# Side-chain swaps in a minibinder against an ACT domain protein

The target is an ACT domain protein from Eubacterium, and the sequence used may be a single domain of it.

Target sequence: MYIHQISVFIENKPGNIANFTNFLAEHKIDMRAFQIADSSDFGIIRIIVDDPFNTLTLLRDNDWICNLTHVIGVKLPDEPGSMAKAMNVIASNGYSVDYVYAFLARGTDDALMVFRVKDEDTDKVAALLVRSGMKTVDQEDLAKM

Its site spans strands (including F9, F42, I44 and N67), a helical stretch (F53, L56, T57 and R60) and loops (including D41, D63 and I65). The binder is a helical minibinder of 63 residues.

Starting design: DKAKKLYKKAKRRVLEYVFAPEETLLEVIEEVIEELKEEGEEDPKIKKVINAFKALYKLVKNS

Co-folded model of the target and the binder:
């Protein structure tokens, strides 16, 4: 019912983001998406990959502080306002979204939206979106894209 | 020095919990912060280590 995002906690030192992306390239890890958020001493890189558990193990073994985060994936309809419709359905049912980002599926023109809610709400919000006529995308579905 | 060794030890402990539920990872970070305070938070170098793990705690909560 969800995607396993990897949240990587990077010390704010010059070149650390480049070091991280070079590390993934050297190990042939394809980032399907990434988003960067920042703070004073650390930042977060949020990534979507095809094999999150093996990637998390690789990162841990090479001293990258990281964790798995559940995010809900939704295939965006090819029409104006599709993101706003999804966000409105979630908000009107009393759920909060912590963040959202989007990416293009590999090898196609399909666009995906991912968003973060509290872990306790993940199944409820995913079910709400399906009842509202949206197509959710989980980790197994990503492999077909 | 002592602060560098404490940082590395604390980081290794946090790394053991990357597969754990977020709540457990947060608890481990809190324990690390308290242990660092016991080592001497008056030392400016140790205080910097404590502040780094406090920043990490906040980011994990927003992961």
């Amino acid at each position: 019912m969800y995607i396993h995002q990897i949240s990587v906690f990077i010390e704010n030192k010059p070149g650390n983001i480049a070091n991280f992306t070079n590390f993934l390239a050297e190990h042939k890890i394809d980032m399907r998406a990434f988003q960067i958020a920042d703070s004073s001493d650390f930042g977060i890189i949020r990534i979507i990959v095809d094999d999150p558990f093996n990637t998390l193990t690789l990162l841990r073994d090479n001293d990258w502080i990281c964790n798995l985060t559940h995010v809900i994936g939704v295939k965006l309809p090819d029409e104006p306002g599709s993101m706003a419709k999804a966000m409105n359905v979630i908000a009107s049912n009393g759920y909060s979204v912590d963040y959202v980002y989007a990416f293009l599926a590999r090898g196609t023109d399909d666009a995906l939206m991912v968003f973060r809610v509290k872990d306790e709400d993940t199944d409820k919000v995913a079910a709400l979106l399906v009842r509202s006529g949206m197509k959710t995308v989980d980790q197994e579905d990503l492999a077909k894209m | 020095d002592k602060a560098k060794k404490l940082y590395k030890k604390a980081k290794r402990r946090v790394l053991e919990y990357v597969f754990a539920p977020e709540e457990t990872l947060l608890e481990v970070i809190e324990e690390v912060i308290e242990e660092l305070k016991e080592e001497g938070e008056e030392d400016p170098k140790i205080k910097k280590v404590i502040n780094a793990f406090k920043a990490l705690y906040k980011l994990v909560k927003n992961s």

All structures and binding outcomes here are computed predictions, not laboratory measurements.

## L56Y+V60M

Problem: In binder helix 3, L56 rests on target F9, F42 and I65, and V60 on target F9. What does L56Y+V60M do?

Solution: The pair is predicted to impair binding greatly, and no reliable pose emerges. Crowding near target F9 is plausible, but neither swap can be blamed individually.

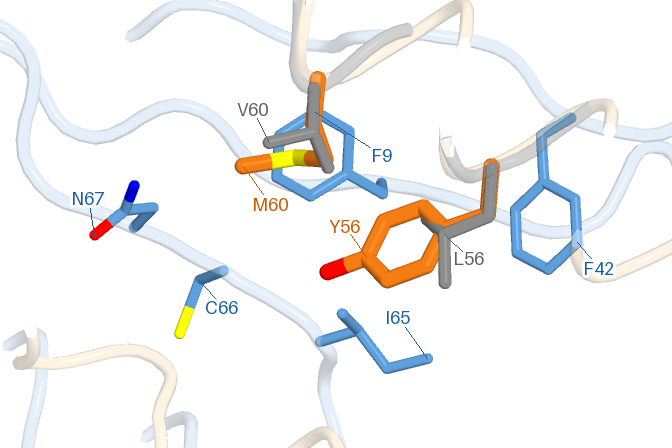
L56Y+V60M laid onto the earlier pose, with old side chains gray, new ones orange, and target F9, F42 and I65 blue. In every panel, a dashed line is a polar contact in that particular model; the text counts only contacts that most of the models share.

## V60I

Problem: V60I alone adds one carbon to the binder valine touching target F9. How does this candidate fare?

Solution: It is expected to be a far weaker binder and cannot be placed with confidence. The space beside target F9 may fit valine with little to spare.

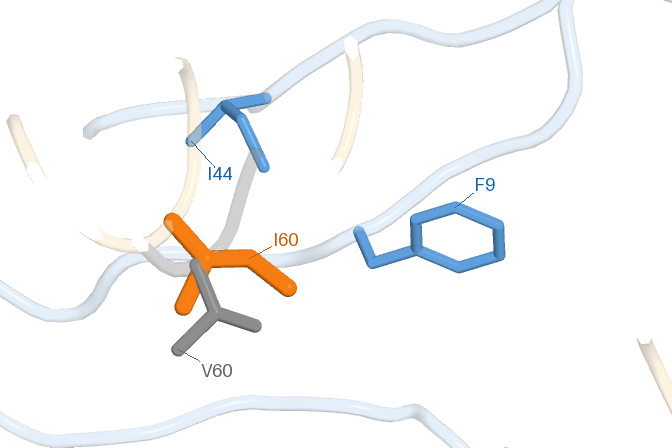
V60I beside target F9 and I44.

## N62E

Problem: Binder N62, at the end of helix 3, makes a backbone hydrogen bond with target R46. What follows from N62E?

Solution: The candidate is predicted to bind worse, and its pose is uncertain. A backbone bond needs no particular side chain, so that contact does not explain the loss.

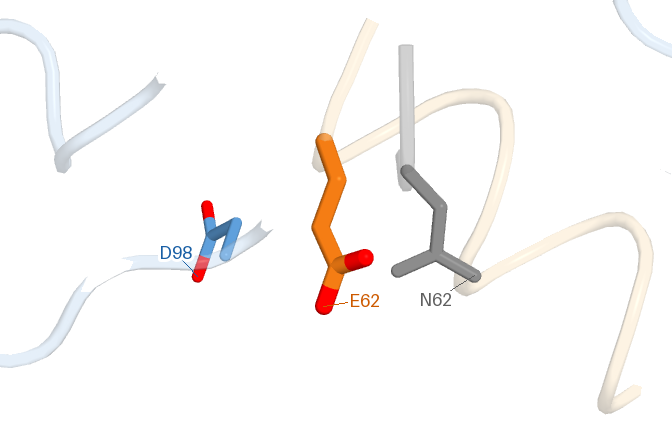
N62E near target D98.

## K11D

Problem: K11, in binder helix 1, hydrogen-bonds to the backbone of target D63 and lies against target D63 and I65. What if K11D reverses its charge?

Solution: The result is far inferior by the score, with no dependable pose. Aspartate cannot donate that hydrogen bond and probably repels target D63.

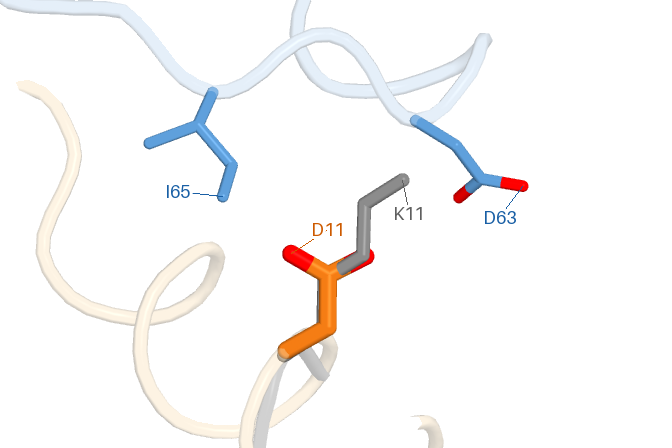
K11D laid onto the earlier pose, with target D63 and I65.

## A55R+L59A

Problem: In binder helix 3, A55 grazes target D41 and F42, while L59 contacts target F9, F42, G43 and I44. How does A55R+L59A compare with the start?

Solution: It is predicted to improve binding greatly and becomes the best design so far. Binder R55 forms a salt bridge with target D41, and A59 still touches target F9 and I44. Binder V18 and A20 gain backbone hydrogen bonds to target N67, although binder F19 loses target R60 and binder S63 loses target T69. The smaller alanine may let the binder settle closer, and the salt bridge may help, but their shares are unresolved.

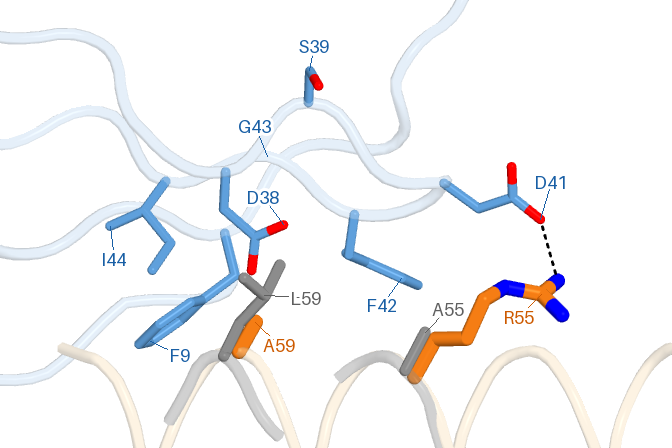
A55R+L59A among target F9, D41, F42 and I44.

## F19N

Problem: F19, in a binder loop, covers target F53, L56 and T57. What is the effect of F19N?

Solution: This swap is predicted to impair binding. The asparagine only brushes target L56 and R60, and neighboring binder V18 loses its contact with target L56 and its bond to target N67. A small polar group probably covers this largely hydrophobic patch poorly.

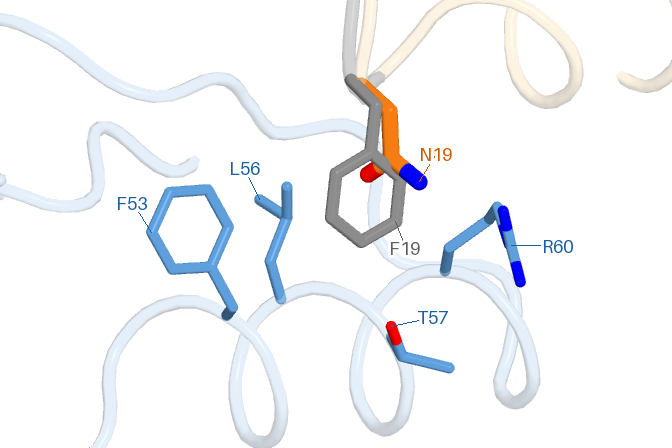
F19N facing target F53, L56, T57 and R60.

## V60L

Problem: Binder V60, which meets target F9, now has alanine as its neighbor. What does V60L do here?

Solution: The candidate is predicted to bind much worse, with no trustworthy placement. Leucine and isoleucine branch differently yet fare alike, which suggests that size is the difficulty.

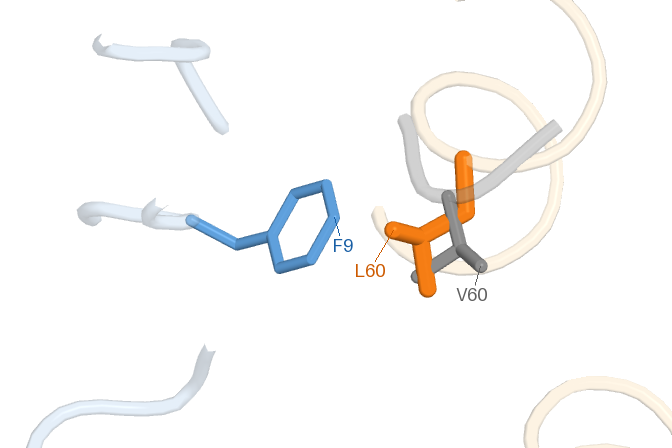
V60L laid onto the earlier pose, beside target F9.

## V18L

Problem: Binder loop residue V18 sits against target L56, R60 and C66, and its backbone bonds to target N67. How does V18L fare?

Solution: A far weaker binder is expected, and the pose is unresolved. The longer leucine may push the loop away from the target strand it bonds to.

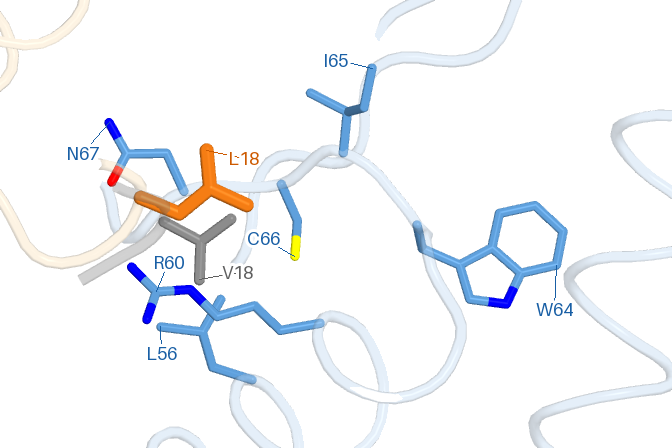
V18L among target L56, R60, C66 and N67.

## R55F

Problem: Binder R55 touches target D41 and pairs with its charge. What happens when R55F substitutes a neutral ring?

Solution: Predicted binding is about unchanged, and arginine stays. The ring lies against target D41 and F42, while binder Y7 loses its hydrogen bond to target E11. Either the new packing offsets the lost salt bridge, or neither matters much.

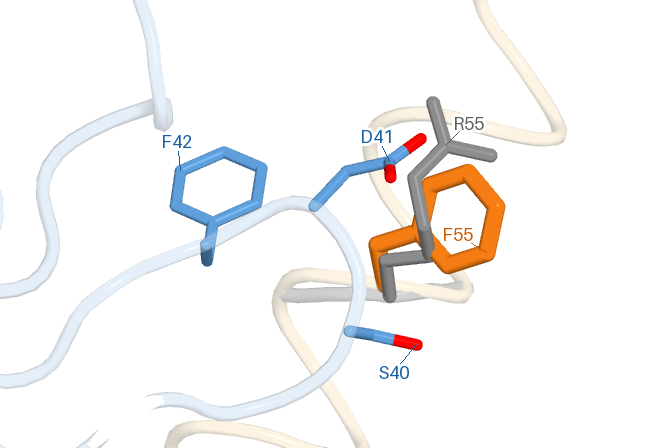
R55F beside target S40, D41 and F42.

## E22G+N62H

Problem: E22, in binder helix 2, forms a salt bridge with target R116, and binder N62 bonds through its backbone to target R46. What does E22G+N62H do?

Solution: By the score, it is far inferior. Histidine keeps the backbone bond, but glycine makes no lasting contact, and binder V18 loses its hold on target C66 and N67. The missing salt bridge and glycine's tendency to loosen helices are plausible causes, though histidine may contribute.

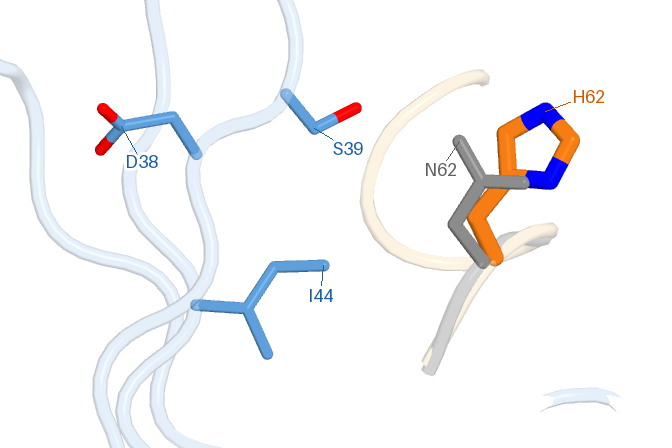
N62H near target D38, S39 and I44.

## A59I

Problem: Binder A59 touches target F9 and I44. What follows when A59I offers them more hydrophobic surface?

Solution: The swap is predicted to impair binding severely, leaving no credible pose. Isoleucine branches next to the backbone and may wedge the helix off the target, whereas the starting leucine could still be accommodated.

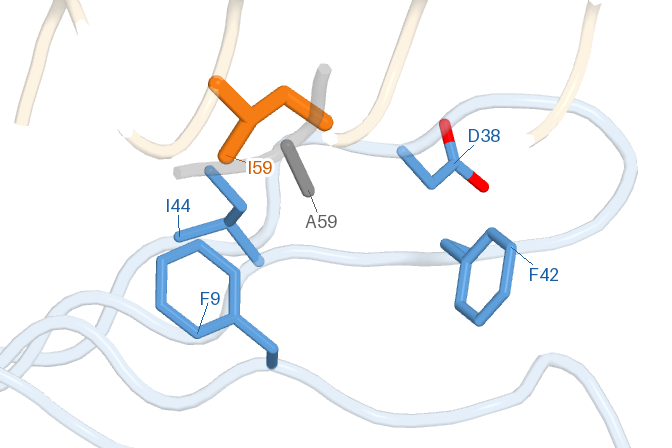
A59I among target F9, D38, F42 and I44.

## L25F

Problem: L25, in binder helix 2, leans on target N67. How does L25F compare?

Solution: It is predicted to bind better and is carried forward. Phenylalanine touches the same target N67, and binder Y7 loses its bond to target E11. The flat ring may fit more snugly, but the contacts alone do not explain the gain.

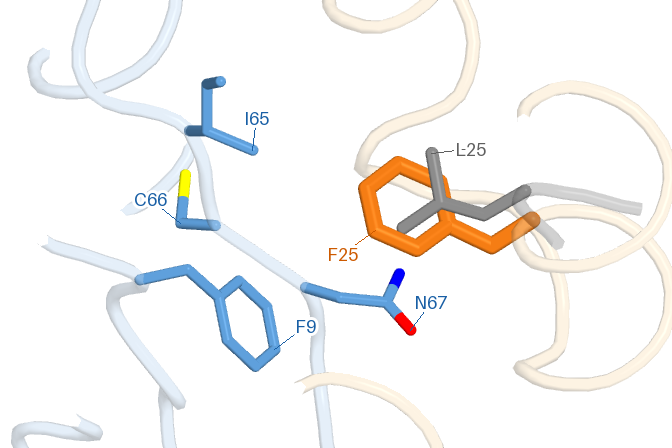
L25F with target F9, I65, C66 and N67.

## F25W+N62S

Problem: Binder F25 rests on target N67, and binder N62 has its backbone bond to target R46. What comes of F25W+N62S?

Solution: This candidate is expected to be a much weaker binder. Serine keeps the backbone bond, and tryptophan reaches target F9, I65 and C66 as well as N67. However, binder V18 and A20 both lose their bonds to target N67. The larger ring may pry that loop away, although a role for serine cannot be excluded.

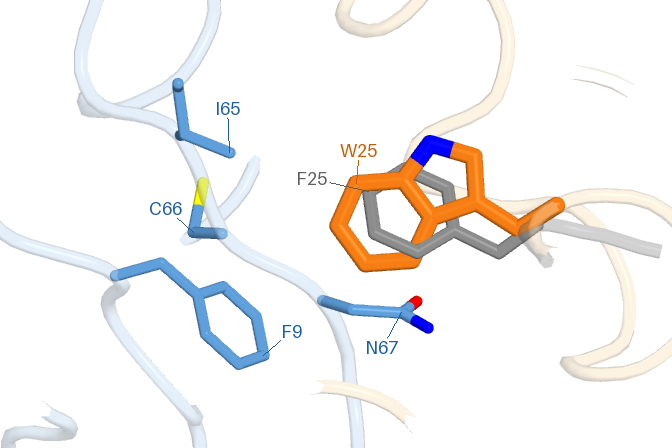
F25W with target F9, I65, C66 and N67.

## A52F

Problem: A52, in binder helix 3, makes only glancing contact with target F42. What is the effect of A52F?

Solution: The candidate is superior by the score and becomes the best design so far. The ring nestles against target E11, F42 and I65, probably filling space that alanine leaves empty.

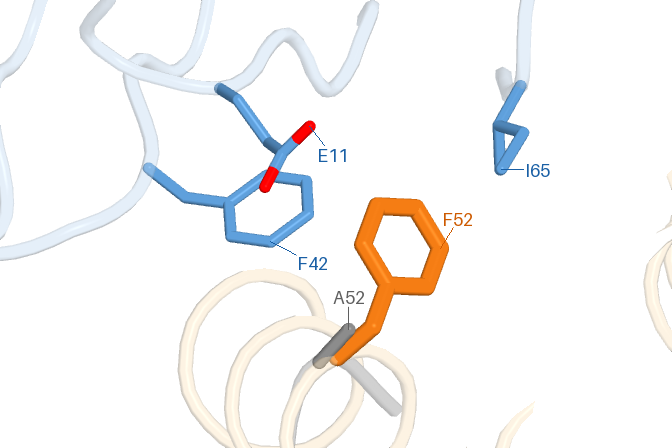
A52F beside target E11, F42 and I65.

## L15F

Problem: L15, in binder helix 1, lies along target R60, D63 and I65. What does L15F do?

Solution: It is predicted to impair binding. The ring keeps those partners and adds target W64. Binder K11 trades packing against target D63 for a salt bridge, and binder S63 gains a backbone bond to target S7. These mostly favorable-looking changes leave the result unexplained, a reminder that added contacts need not mean a better fit.

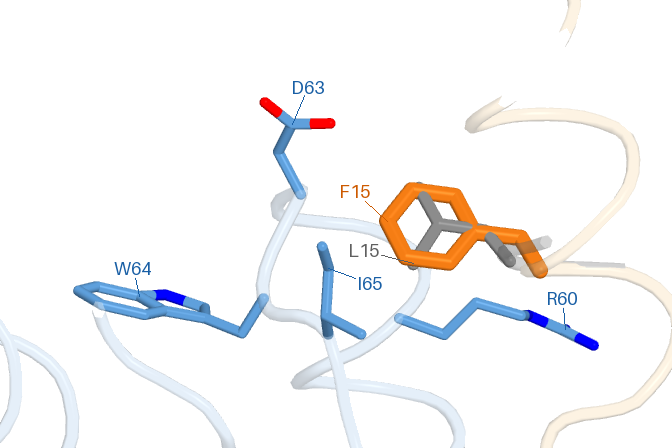
L15F among target R60, D63, W64 and I65.

## K11M

Problem: Binder K11 touches target D63 and I65 and bonds to the backbone of that D63. What if K11M keeps a long chain but removes the charge?

Solution: The candidate is predicted to bind worse. Methionine retains only target I65, while binder L15 loses target I65 and binder A59 loses target I44. Together with K11D, this suggests that lysine's charged, hydrogen-bonding tip helps position the binder.

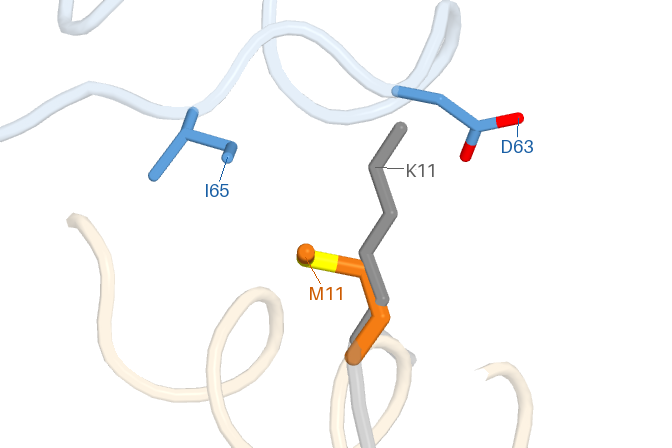
K11M beside target D63 and I65.

## The resulting design

The best design overall carries L25F+A52F+A55R+L59A. It is predicted to bind far better than the start, and its interface is modelled with confidence.

Final design: DKAKKLYKKAKRRVLEYVFAPEETFLEVIEEVIEELKEEGEEDPKIKKVINFFKRLYKAVKNS

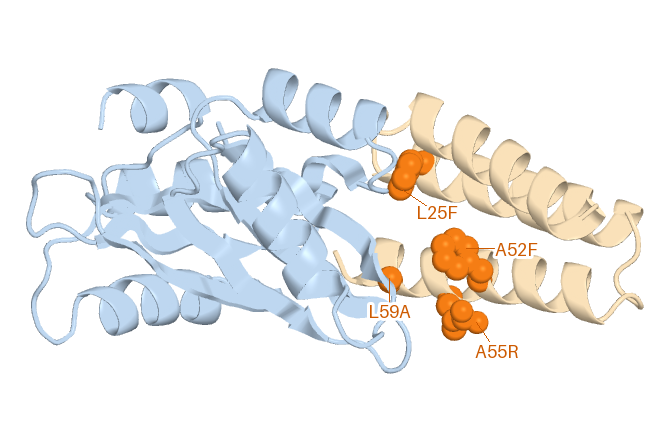
The whole final complex, with the target pale blue, the binder pale orange and the side chains that differ from the start as orange spheres.

## What this target wants from a binder

The predictions favor a hydrophobic face on binder helix 3, sized to fit target F9, F42, I44 and I65: phenylalanine at binder position 52, leucine at 56, alanine at 59 and valine at 60. Arginine and phenylalanine serve about equally at 55.

They also favor a binder loop with compact V18 and aromatic F19 against the target helix, and with the backbones of V18 and A20 bonded to target N67. Around it, the preferred binder has phenylalanine at 25, leucine at 15 and lysine at 11, and it retains E22 opposite target R116.

The predictions argue against extra bulk at binder positions 15, 18, 59 and 60, a small polar residue at 19, glutamate at 62, and loss of the lysine at 11. Swaps that add contacts at the cost of the loop's backbone bonds also deserve caution.